The starting design was a 124-residue nanobody, modelled against bacterial large ribosomal subunit protein bL21, with all three of its binding loops (CDRs) at the interface. All structures and binding effects described here were computed, and none was measured. Numbering runs sequentially along each chain instead of following an antibody scheme.

Target sequence: MYAVVVTGGKQYRVSEGDVVYVEKLNAEVESTIELDNVLVVSKDNGELVVGKPVVEGAKVSAKVLAQGKEKKVIVFKYKRKKDYRKKQGHRQAYTKIQIEKINA

Starting nanobody: EVQLVESGGGLVRAGGSLRLSCAASLRIDPFSISIFGWFRQDPGKEREFVAAIFDPEGFTSYPDSVKGRFTISKDNARNAVYLQMNNLKPEDTAVYYCAVIRINWRTRSVSTYWGQGTQVTVSS

Predicted complex (target, then binder):
């Protein structure tokens, strides 16, 4: 069984027991969170439940394992008014979670 | 607006193969997930899920009845979705529909679009 969830403006395919790095969530390490923007559930029998826009009553519980930042990503940008290339370092904050249960 | 055009259906002997195609004209929307699917329907019955592929993540899903025999794929350059059907059985005889389920997670809207269907007939 898996679910497709949206958090932090991104979509994630998750199964129970998965360790997933998601956009930063304001939750304490070792706490349990619920993700309720469940768009799709694919059951073990192959049944596909698609949300309208979310699957009503579906929730994904997860344990927060860590808070962190990714390595810098160097991005080249052109600025319209100055026509120059600017080098930017960007570290994306993330929350490491472990999926405990998909309740569908 | 989404337009779906199916092709590739026909008559085939049991054990044979067919490849269905679905031209899927989609507007670009960075805030949507799209589920491209194939469904099939016998007369007098509800449509049965056959295969799905999730855009942009690319993972797929199949019921047990077709797993290992059918493969869904997507060609983004051609805006096309394919269903490769191998080792066909008489039980696979149905009208096959291409579908797109578009979920805009920003506006929280869901739209479902269906093609017109293409007949697949598997003779023994």
């Amino acid at each position: 069984m898996y679910a497709v969830v949206v958090t932090g403006g991104k979509q994630y395919r998750v199964s129970e027991g998965d360790v997933v790095y998601v956009e930063k969530l304001n939750a304490e390490v070792e706490s349990t969170i619920e993700l309720d923007n469940v768009l799709v559930v694919s059951k073990d029998n192959g049944e596909l439940v698609v949300g309208k826009p979310v699957v009503e009553g579906a929730k994904v519980s997860a344990k927060v394992l860590a808070q962190g930042k990714e390595k810098k990503v160097i991005v080249f940008k052109y600025k319209r008014k100055k026509d120059y290339r600017k080098k930017q370092g960007h570290r994306q904050a993330y929350t490491k979670i472990q999926i405990e249960k998909i309740n569908a | 607006e989404v337009q779906l055009v199916e092709s590739g259906g026909g008559l085939v002997r049991a054990g044979g193969s067919l490849r269905l195609s679905c031209a899927a004209s989609l507007r670009i929307d960075p805030f949507s997930i799209s589920i491209f699917g194939w469904f099939r329907q016998d007369p007098g019955k509800e449509r049965e899920f056959v295969a799905a592929i999730f855009d942009p993540e690319g993972f797929t899903s199949y019921p047990d009845s077709v797993k290992g025999r059918f493969t869904i794929s997507k060609d983004n350059a051609r805006n096309a979705v394919y269903l490769q059907m191998n080792n066909l059985k008489p039980e696979d005889t149905a009208v096959y529909y291409c579908a797109v389920i578009r979920i805009n997670w920003r506006t929280r809207s869901v739209s479902t679009y269906w093609g017109q269907g293409t007949q697949v007939t598997v003779s023994s």

In CDR1, Ile33 rested against target Gln11. In CDR2, Phe54, Glu57 and Phe59 covered target Val4, Gln11 and Arg13, while framework Phe49 met target Leu48. CDR3 set Ile101, Ile103, Trp105 and Val110 against target Val6, Gly9, Leu39, Val50, Lys52 and Pro53. Each step made substitutions in the incumbent, the best design up to that point.

## Step 1: I33L/F59I/W105F

The sequence containing I33L/F59I/W105F was predicted to bind more loosely, and the starting design stayed. The variant could not be placed reliably, leaving the cause open. All three positions remained hydrophobic, but smaller side chains may have covered less of target Val4 and Arg13 (from 59) and Val6 and Gly9 (from 105).

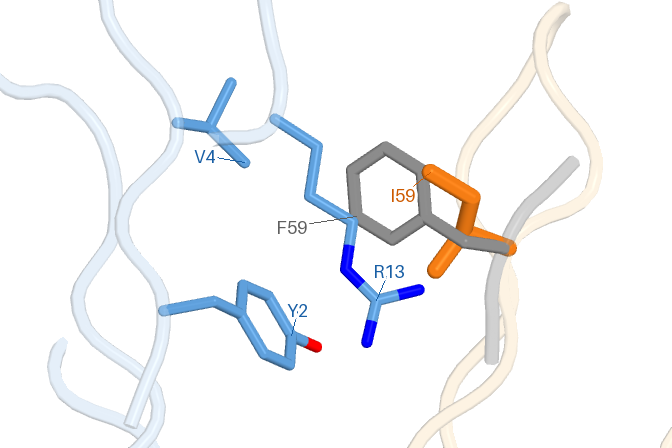
F59I laid onto the earlier pose by target Tyr2, Val4 and Arg13, with the old side chain gray, the new one orange and target residues blue. Each close-up shows one of several predicted models, with close polar atoms joined by dashes; a bond that most other predictions lack is treated as absent in the text.

## Step 2: I33L/F59G

With I33L/F59G, predicted binding improved greatly, making this the incumbent. Leu33 reached a hydrophobic patch of target Val4, Leu39 and Val40 and formed a backbone hydrogen bond to Gln11. Gly59 only grazed the target, but binder Thr60 gained a backbone hydrogen bond to target Tyr2. Binder Phe54 also reached Tyr2, and Ile103 reached target Pro53. Removing the ring may have let CDR2 settle closer, though neither substitution was tested alone.

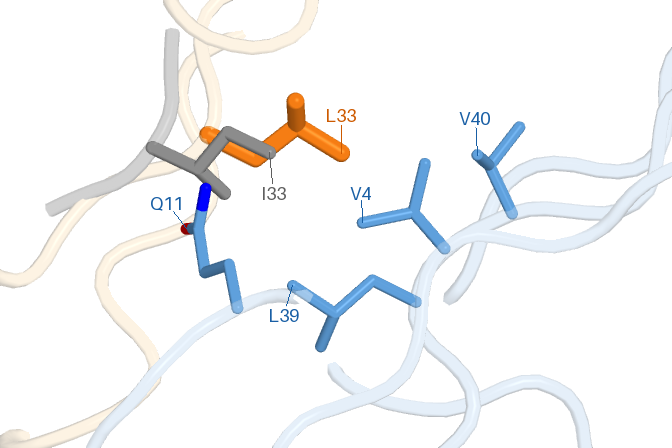
I33L beside target Val4, Gln11, Leu39 and Val40.

## Step 3: L33V/I103D

Predicted affinity for L33V/I103D dropped sharply, and no dependable pose emerged. Valine shortened the reach of position 33, while aspartate put a charge where Ile103 had met target Leu39, Gly51 and Pro53. Burying an unpaired charge is costly, but either change could have been responsible.

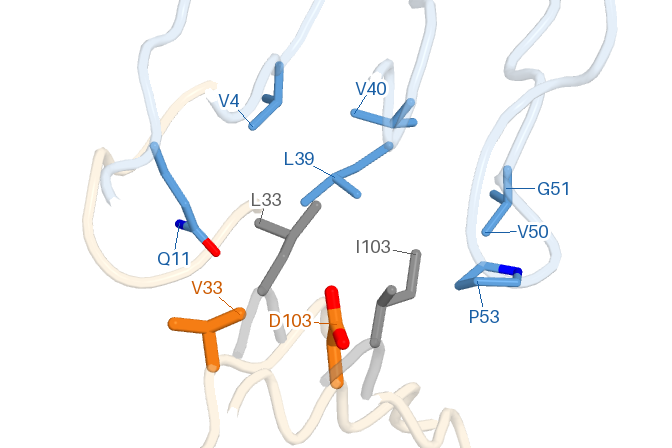
L33V/I103D laid onto the earlier pose, with target Val4, Leu39, Val40 and Pro53 among the residues drawn.

## Step 4: F31Y/E57D/W105Y

For F31Y/E57D/W105Y, the model expected binding to hold about level, so the incumbent remained. Position 31 made no lasting contact with either ring. Asp57 traded contacts with target Val4 and Gln11 for a salt bridge with Arg13. Tyr105 kept target Val6, Gln11 and Leu39 but lost the Gly9 contact and the hydrogen bond to Gln11. Gains and losses may have cancelled.

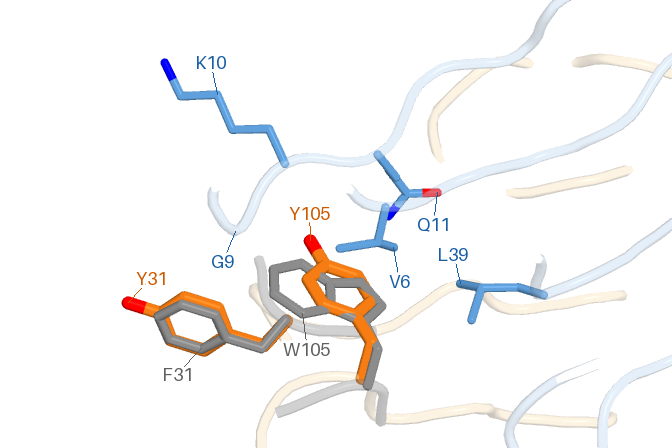
W105Y and F31Y with target Val6, Gly9, Lys10, Gln11 and Leu39.

## Step 5: L33K/G59S

Relative to the incumbent, L33K/G59S greatly weakened the predicted association, leaving no trustworthy pose. Lysine brought a charge to the target's Val4, Leu39 and Val40 patch, and serine added a side chain where there may have been little room.

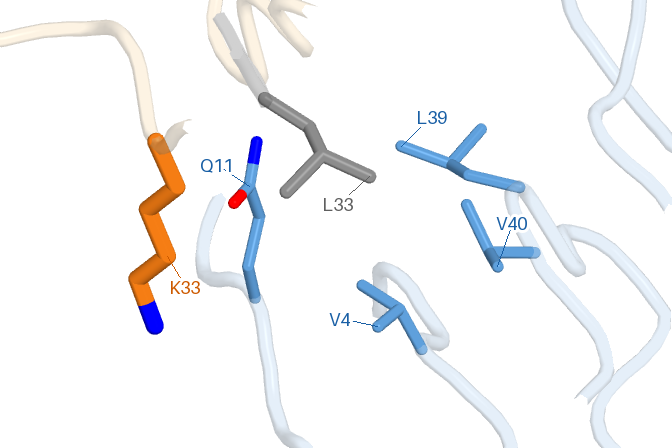
L33K beside target Val4, Gln11, Leu39 and Val40.

## Step 6: F54L/P56L/W105Y

The sequence containing F54L/P56L/W105Y was predicted to bind more tightly and became the incumbent. Pro56 had only brushed target Gln11, whereas Leu56 lay across Val4, Gln11, Tyr12 and Arg13. Leu54 kept target Tyr2 but released Val40 and Leu48, and binder Ile35 took over Val40 from Leu33. Binder Ser61 gained a hydrogen bond to the backbone of target Gly46, and Tyr105 sat as in step 4. The wider coverage at 56 was a plausible, unproven source of the gain.

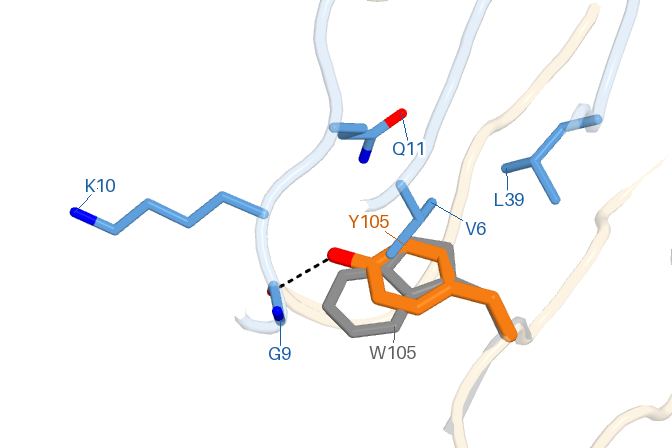
W105Y beside target Val6, Gly9, Lys10, Gln11 and Leu39.

## Step 7: D29L/E57D

With D29L/E57D, predicted binding improved, and both were carried forward. Glu57 had by now held target Arg13 through a backbone hydrogen bond; the shorter Asp57 lay against it and formed a salt bridge. That pairing may have helped, although step 4 had included it without a net gain. Position 29 had no steady contact before or after, so contacts could not explain any contribution from it.

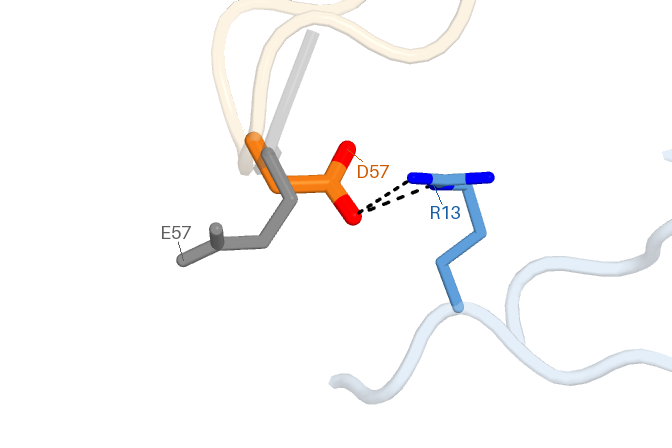
E57D beside target Arg13.

## Step 8: G59R/Y105E/R108S

Predicted affinity for G59R/Y105E/R108S fell steeply, without a reliable pose. Arg59 put a bulky positive group near target Arg13, Glu105 replaced the ring over target Val6 and Leu39 with a charge, and Ser108 shortened a side chain that had touched target Pro53. Any of these could have hurt.

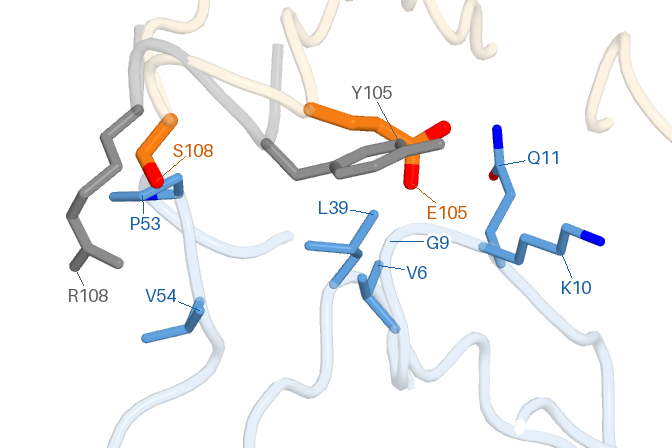
Y105E and R108S laid onto the earlier pose, with target Val6, Gln11, Leu39 and Pro53 among the residues drawn.

## Step 9: S32K/G59L

For S32K/G59L, the model expected a large fall in binding. Lys32 preserved the backbone hydrogen bond to target Gln11, and Leu59 made fuller contact with target Tyr2 and Arg13 than glycine had. However, binder Thr60 lost its hydrogen bond to Tyr2, and Ile35 lost target Val40. This suggested that a side chain at 59 could add local contact while propping the surfaces apart.

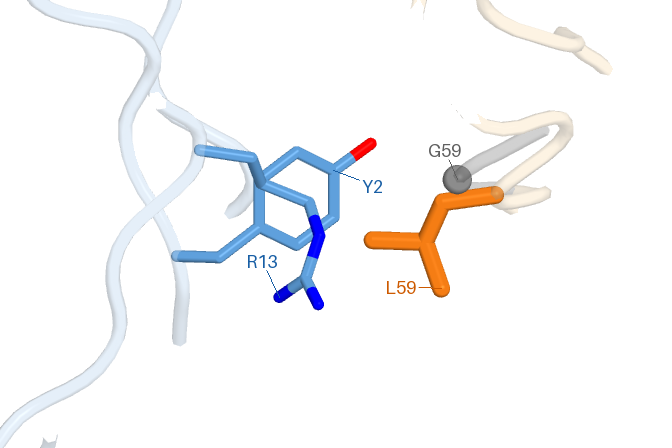
G59L beside target Tyr2 and Arg13.

## Step 10: L33F/L54I/V110L

Relative to the incumbent, L33F/L54I/V110L severely weakened the predicted association, and placement became uncertain. All three stayed hydrophobic, so shape was the likelier problem: a ring facing target Val4 and Leu39, different branching at Tyr2, or extra bulk against Lys52 and Pro53.

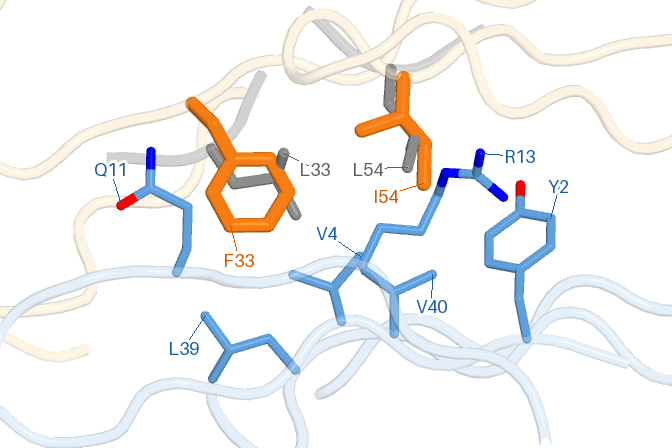
L33F and L54I with target Tyr2, Val4, Gln11, Arg13, Leu39 and Val40.

## Step 11: L54W/Y105G

The sequence containing L54W/Y105G was predicted to bind far more loosely, in a shifted pose. Trp54 left target Tyr2 for Val4 and Arg13, and Gly105 offered only a backbone hydrogen bond to target Gln11 in place of the ring's packing. Binder Leu33, Ile35 and Leu56 lost target Leu39, Val50 and Val4, respectively. New contacts from binder Leu33 and Val110 apparently did not compensate.

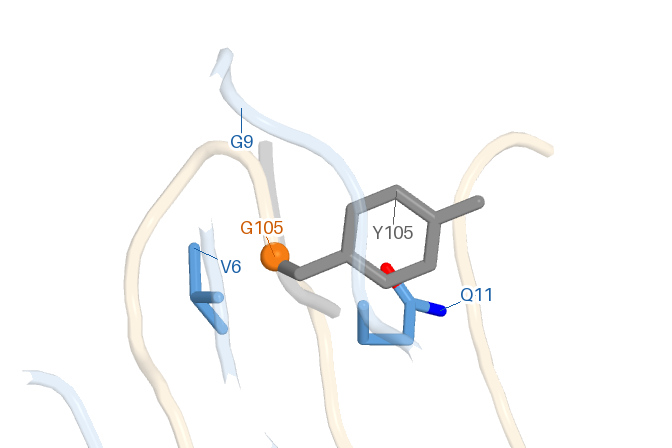
Y105G with the old binder laid onto the new pose, beside target Val6, Gly9 and Gln11.

## Step 12: I35H/T60H

With I35H/T60H, predicted binding worsened greatly, and no convincing pose was found. A polar ring probably suited target Val40 and Val50 less well than isoleucine. Histidine at 60 could in principle have kept the backbone bond to target Tyr2, but its bulk may have interfered.

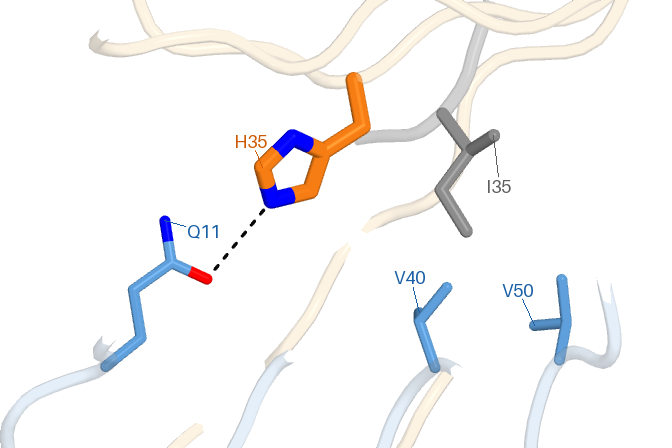
I35H beside target Gln11, Val40 and Val50.

## Step 13: I35V/L54I/I101L

Predicted affinity for I35V/L54I/I101L went down markedly. Val35, one carbon shorter, only skimmed target Val40 and Val50, and Ile54 made just glancing contact with target Tyr2, while Leu101 retained target Val50. Looser packing at 35 and 54 seemed to outweigh new contacts from binder Leu33 and Ser61.

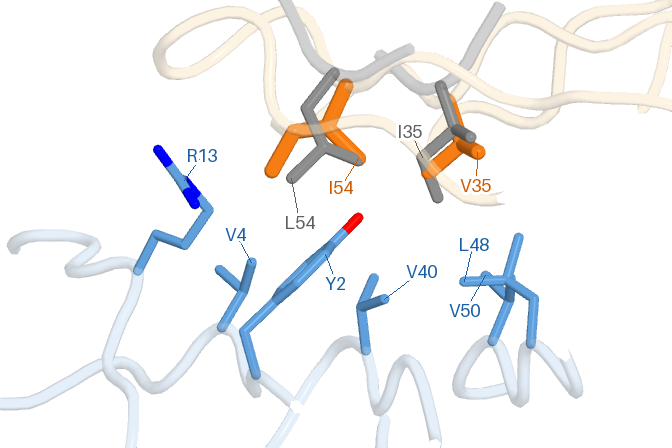
I35V and L54I with target Tyr2, Val4, Arg13, Val40, Leu48 and Val50.

## Step 14: L33Q/S61H

For L33Q/S61H, the model expected binding to fall substantially and settled on no firm pose. Glutamine brought a polar amide to target Val4 and Leu39, and histidine removed the small hydroxyl that in the incumbent bonded to target Ser42. Both were plausible liabilities.

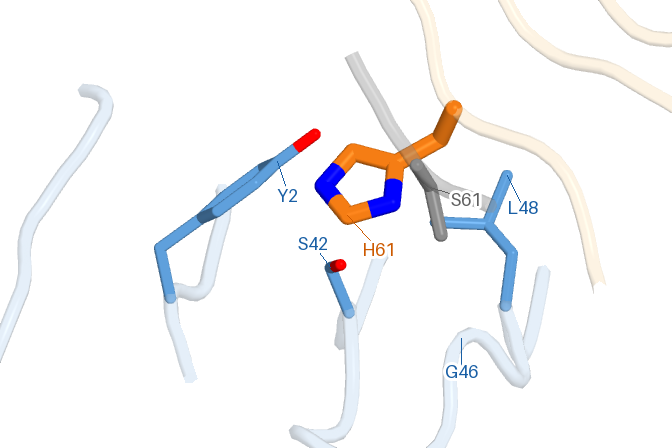
S61H beside target Tyr2, Ser42, Gly46 and Leu48.

## Step 15: L33I/L54F/V110E

Relative to the incumbent, L33I/L54F/V110E greatly weakened the predicted association. Ile33 and Phe54, both starting residues, touched more of the target than the leucines had, but binder Leu56 lost target Val4 and Arg13. Glu110 made only faint contact with target Gly51 and Lys52, forming no salt bridge and giving up Pro53. A nearby lysine was apparently not enough to make an acid useful.

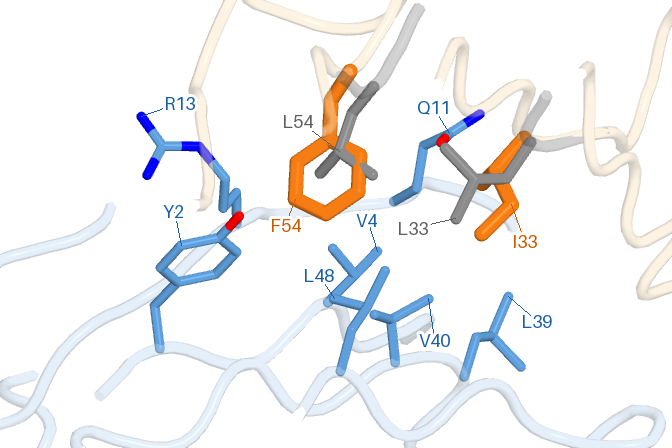
L33I and L54F with target residues including Tyr2, Val4, Gln11, Leu39 and Val40.

## Step 16: L54T/Y105L

The sequence containing L54T/Y105L was predicted to bind much more loosely and had no credible pose. Threonine offered target Tyr2 less hydrophobic surface, and leucine lacked the broad aromatic face that had spanned target Val6, Gln11 and Leu39. Their effects could not be separated.

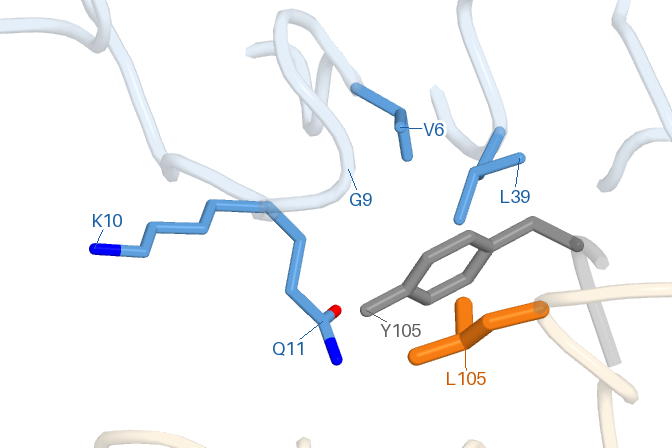
Y105L laid onto the earlier pose by target Val6, Gly9, Lys10, Gln11 and Leu39.

## Step 17: F31N/L56E/R108V

With F31N/L56E/R108V, predicted binding worsened sharply. Asn31 still grazed target Gly9, and Val108 still met target Pro53. Glu56, however, kept none of leucine's contacts with target Val4, Gln11 and Arg13, despite its opposite charge to the arginine, making it the likeliest cause.

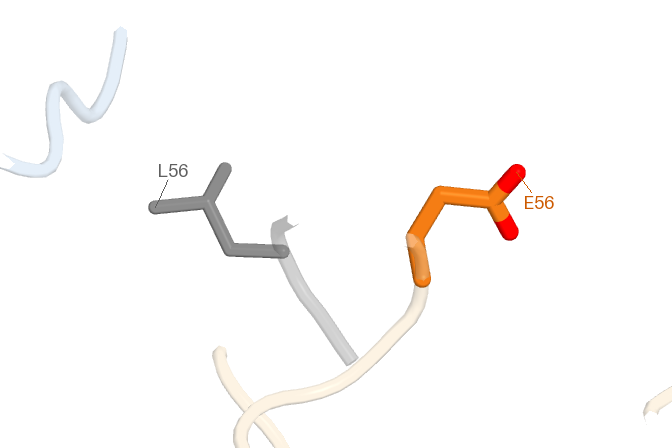
L56E with the old binder laid onto the new pose, and no target residue close enough to be drawn.

## Step 18: S61D/Y105R

Predicted affinity for S61D/Y105R went far down, with no secure pose. Aspartate replaced the hydroxyl bonded to target Ser42, and arginine put a flexible, charged chain over target Val6 and Leu39. Both charges may have been poorly accommodated.

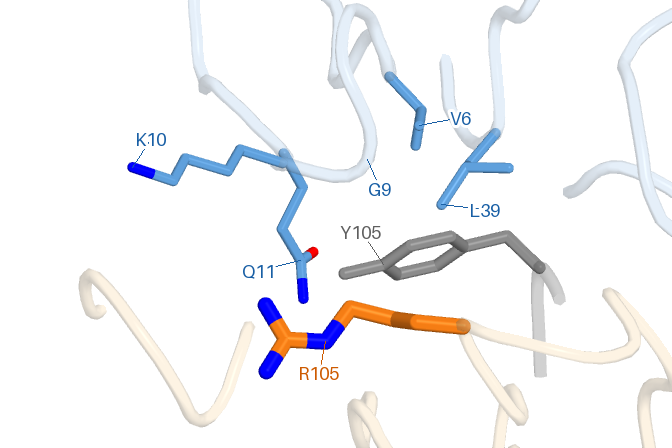
Y105R laid onto the earlier pose by target Val6, Gly9, Lys10, Gln11 and Leu39.

## The resulting design

The step 7 incumbent was the best overall. It carried D29L/I33L/F54L/P56L/E57D/F59G/W105Y and was predicted to bind far better than the start, with a confidently modelled interface.

Final nanobody: EVQLVESGGGLVRAGGSLRLSCAASLRILPFSLSIFGWFRQDPGKEREFVAAILDLDGGTSYPDSVKGRFTISKDNARNAVYLQMNNLKPEDTAVYYCAVIRINYRTRSVSTYWGQGTQVTVSS

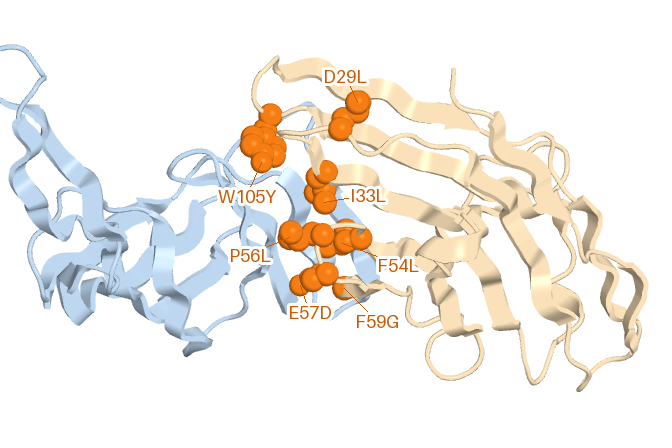
The whole final complex, with the target pale blue, the binder pale orange and side chains that differ from the start as orange spheres.

Since substitutions always came in groups, preferences at single positions remained inferences. The predictions favored closely fitted hydrophobic side chains over the target's strands: Leu33 on Val4 and Leu39, Ile35 on Val40 and Val50, Leu54 on Tyr2, and Leu56 across Val4, Gln11 and Arg13. They favored an aromatic ring at binder position 105, tyrosine or tryptophan, over target Val6, Gln11 and Leu39. Binder Phe49, Ile101, Ile103 and Val110 extended this nonpolar contact toward target Leu48, Val50 and Pro53.

The favored polar contacts were binder Asp57 with target Arg13, binder Ser61 with target Ser42, and backbone hydrogen bonds from binder Ser32 and Thr60 to target Gln11 and Tyr2. Glycine at 59 appeared to leave room for the Tyr2 bond. The predictions argued against any side chain at 59, charged or polar groups at the hydrophobic positions, and assuming that similar hydrophobic residues were interchangeable.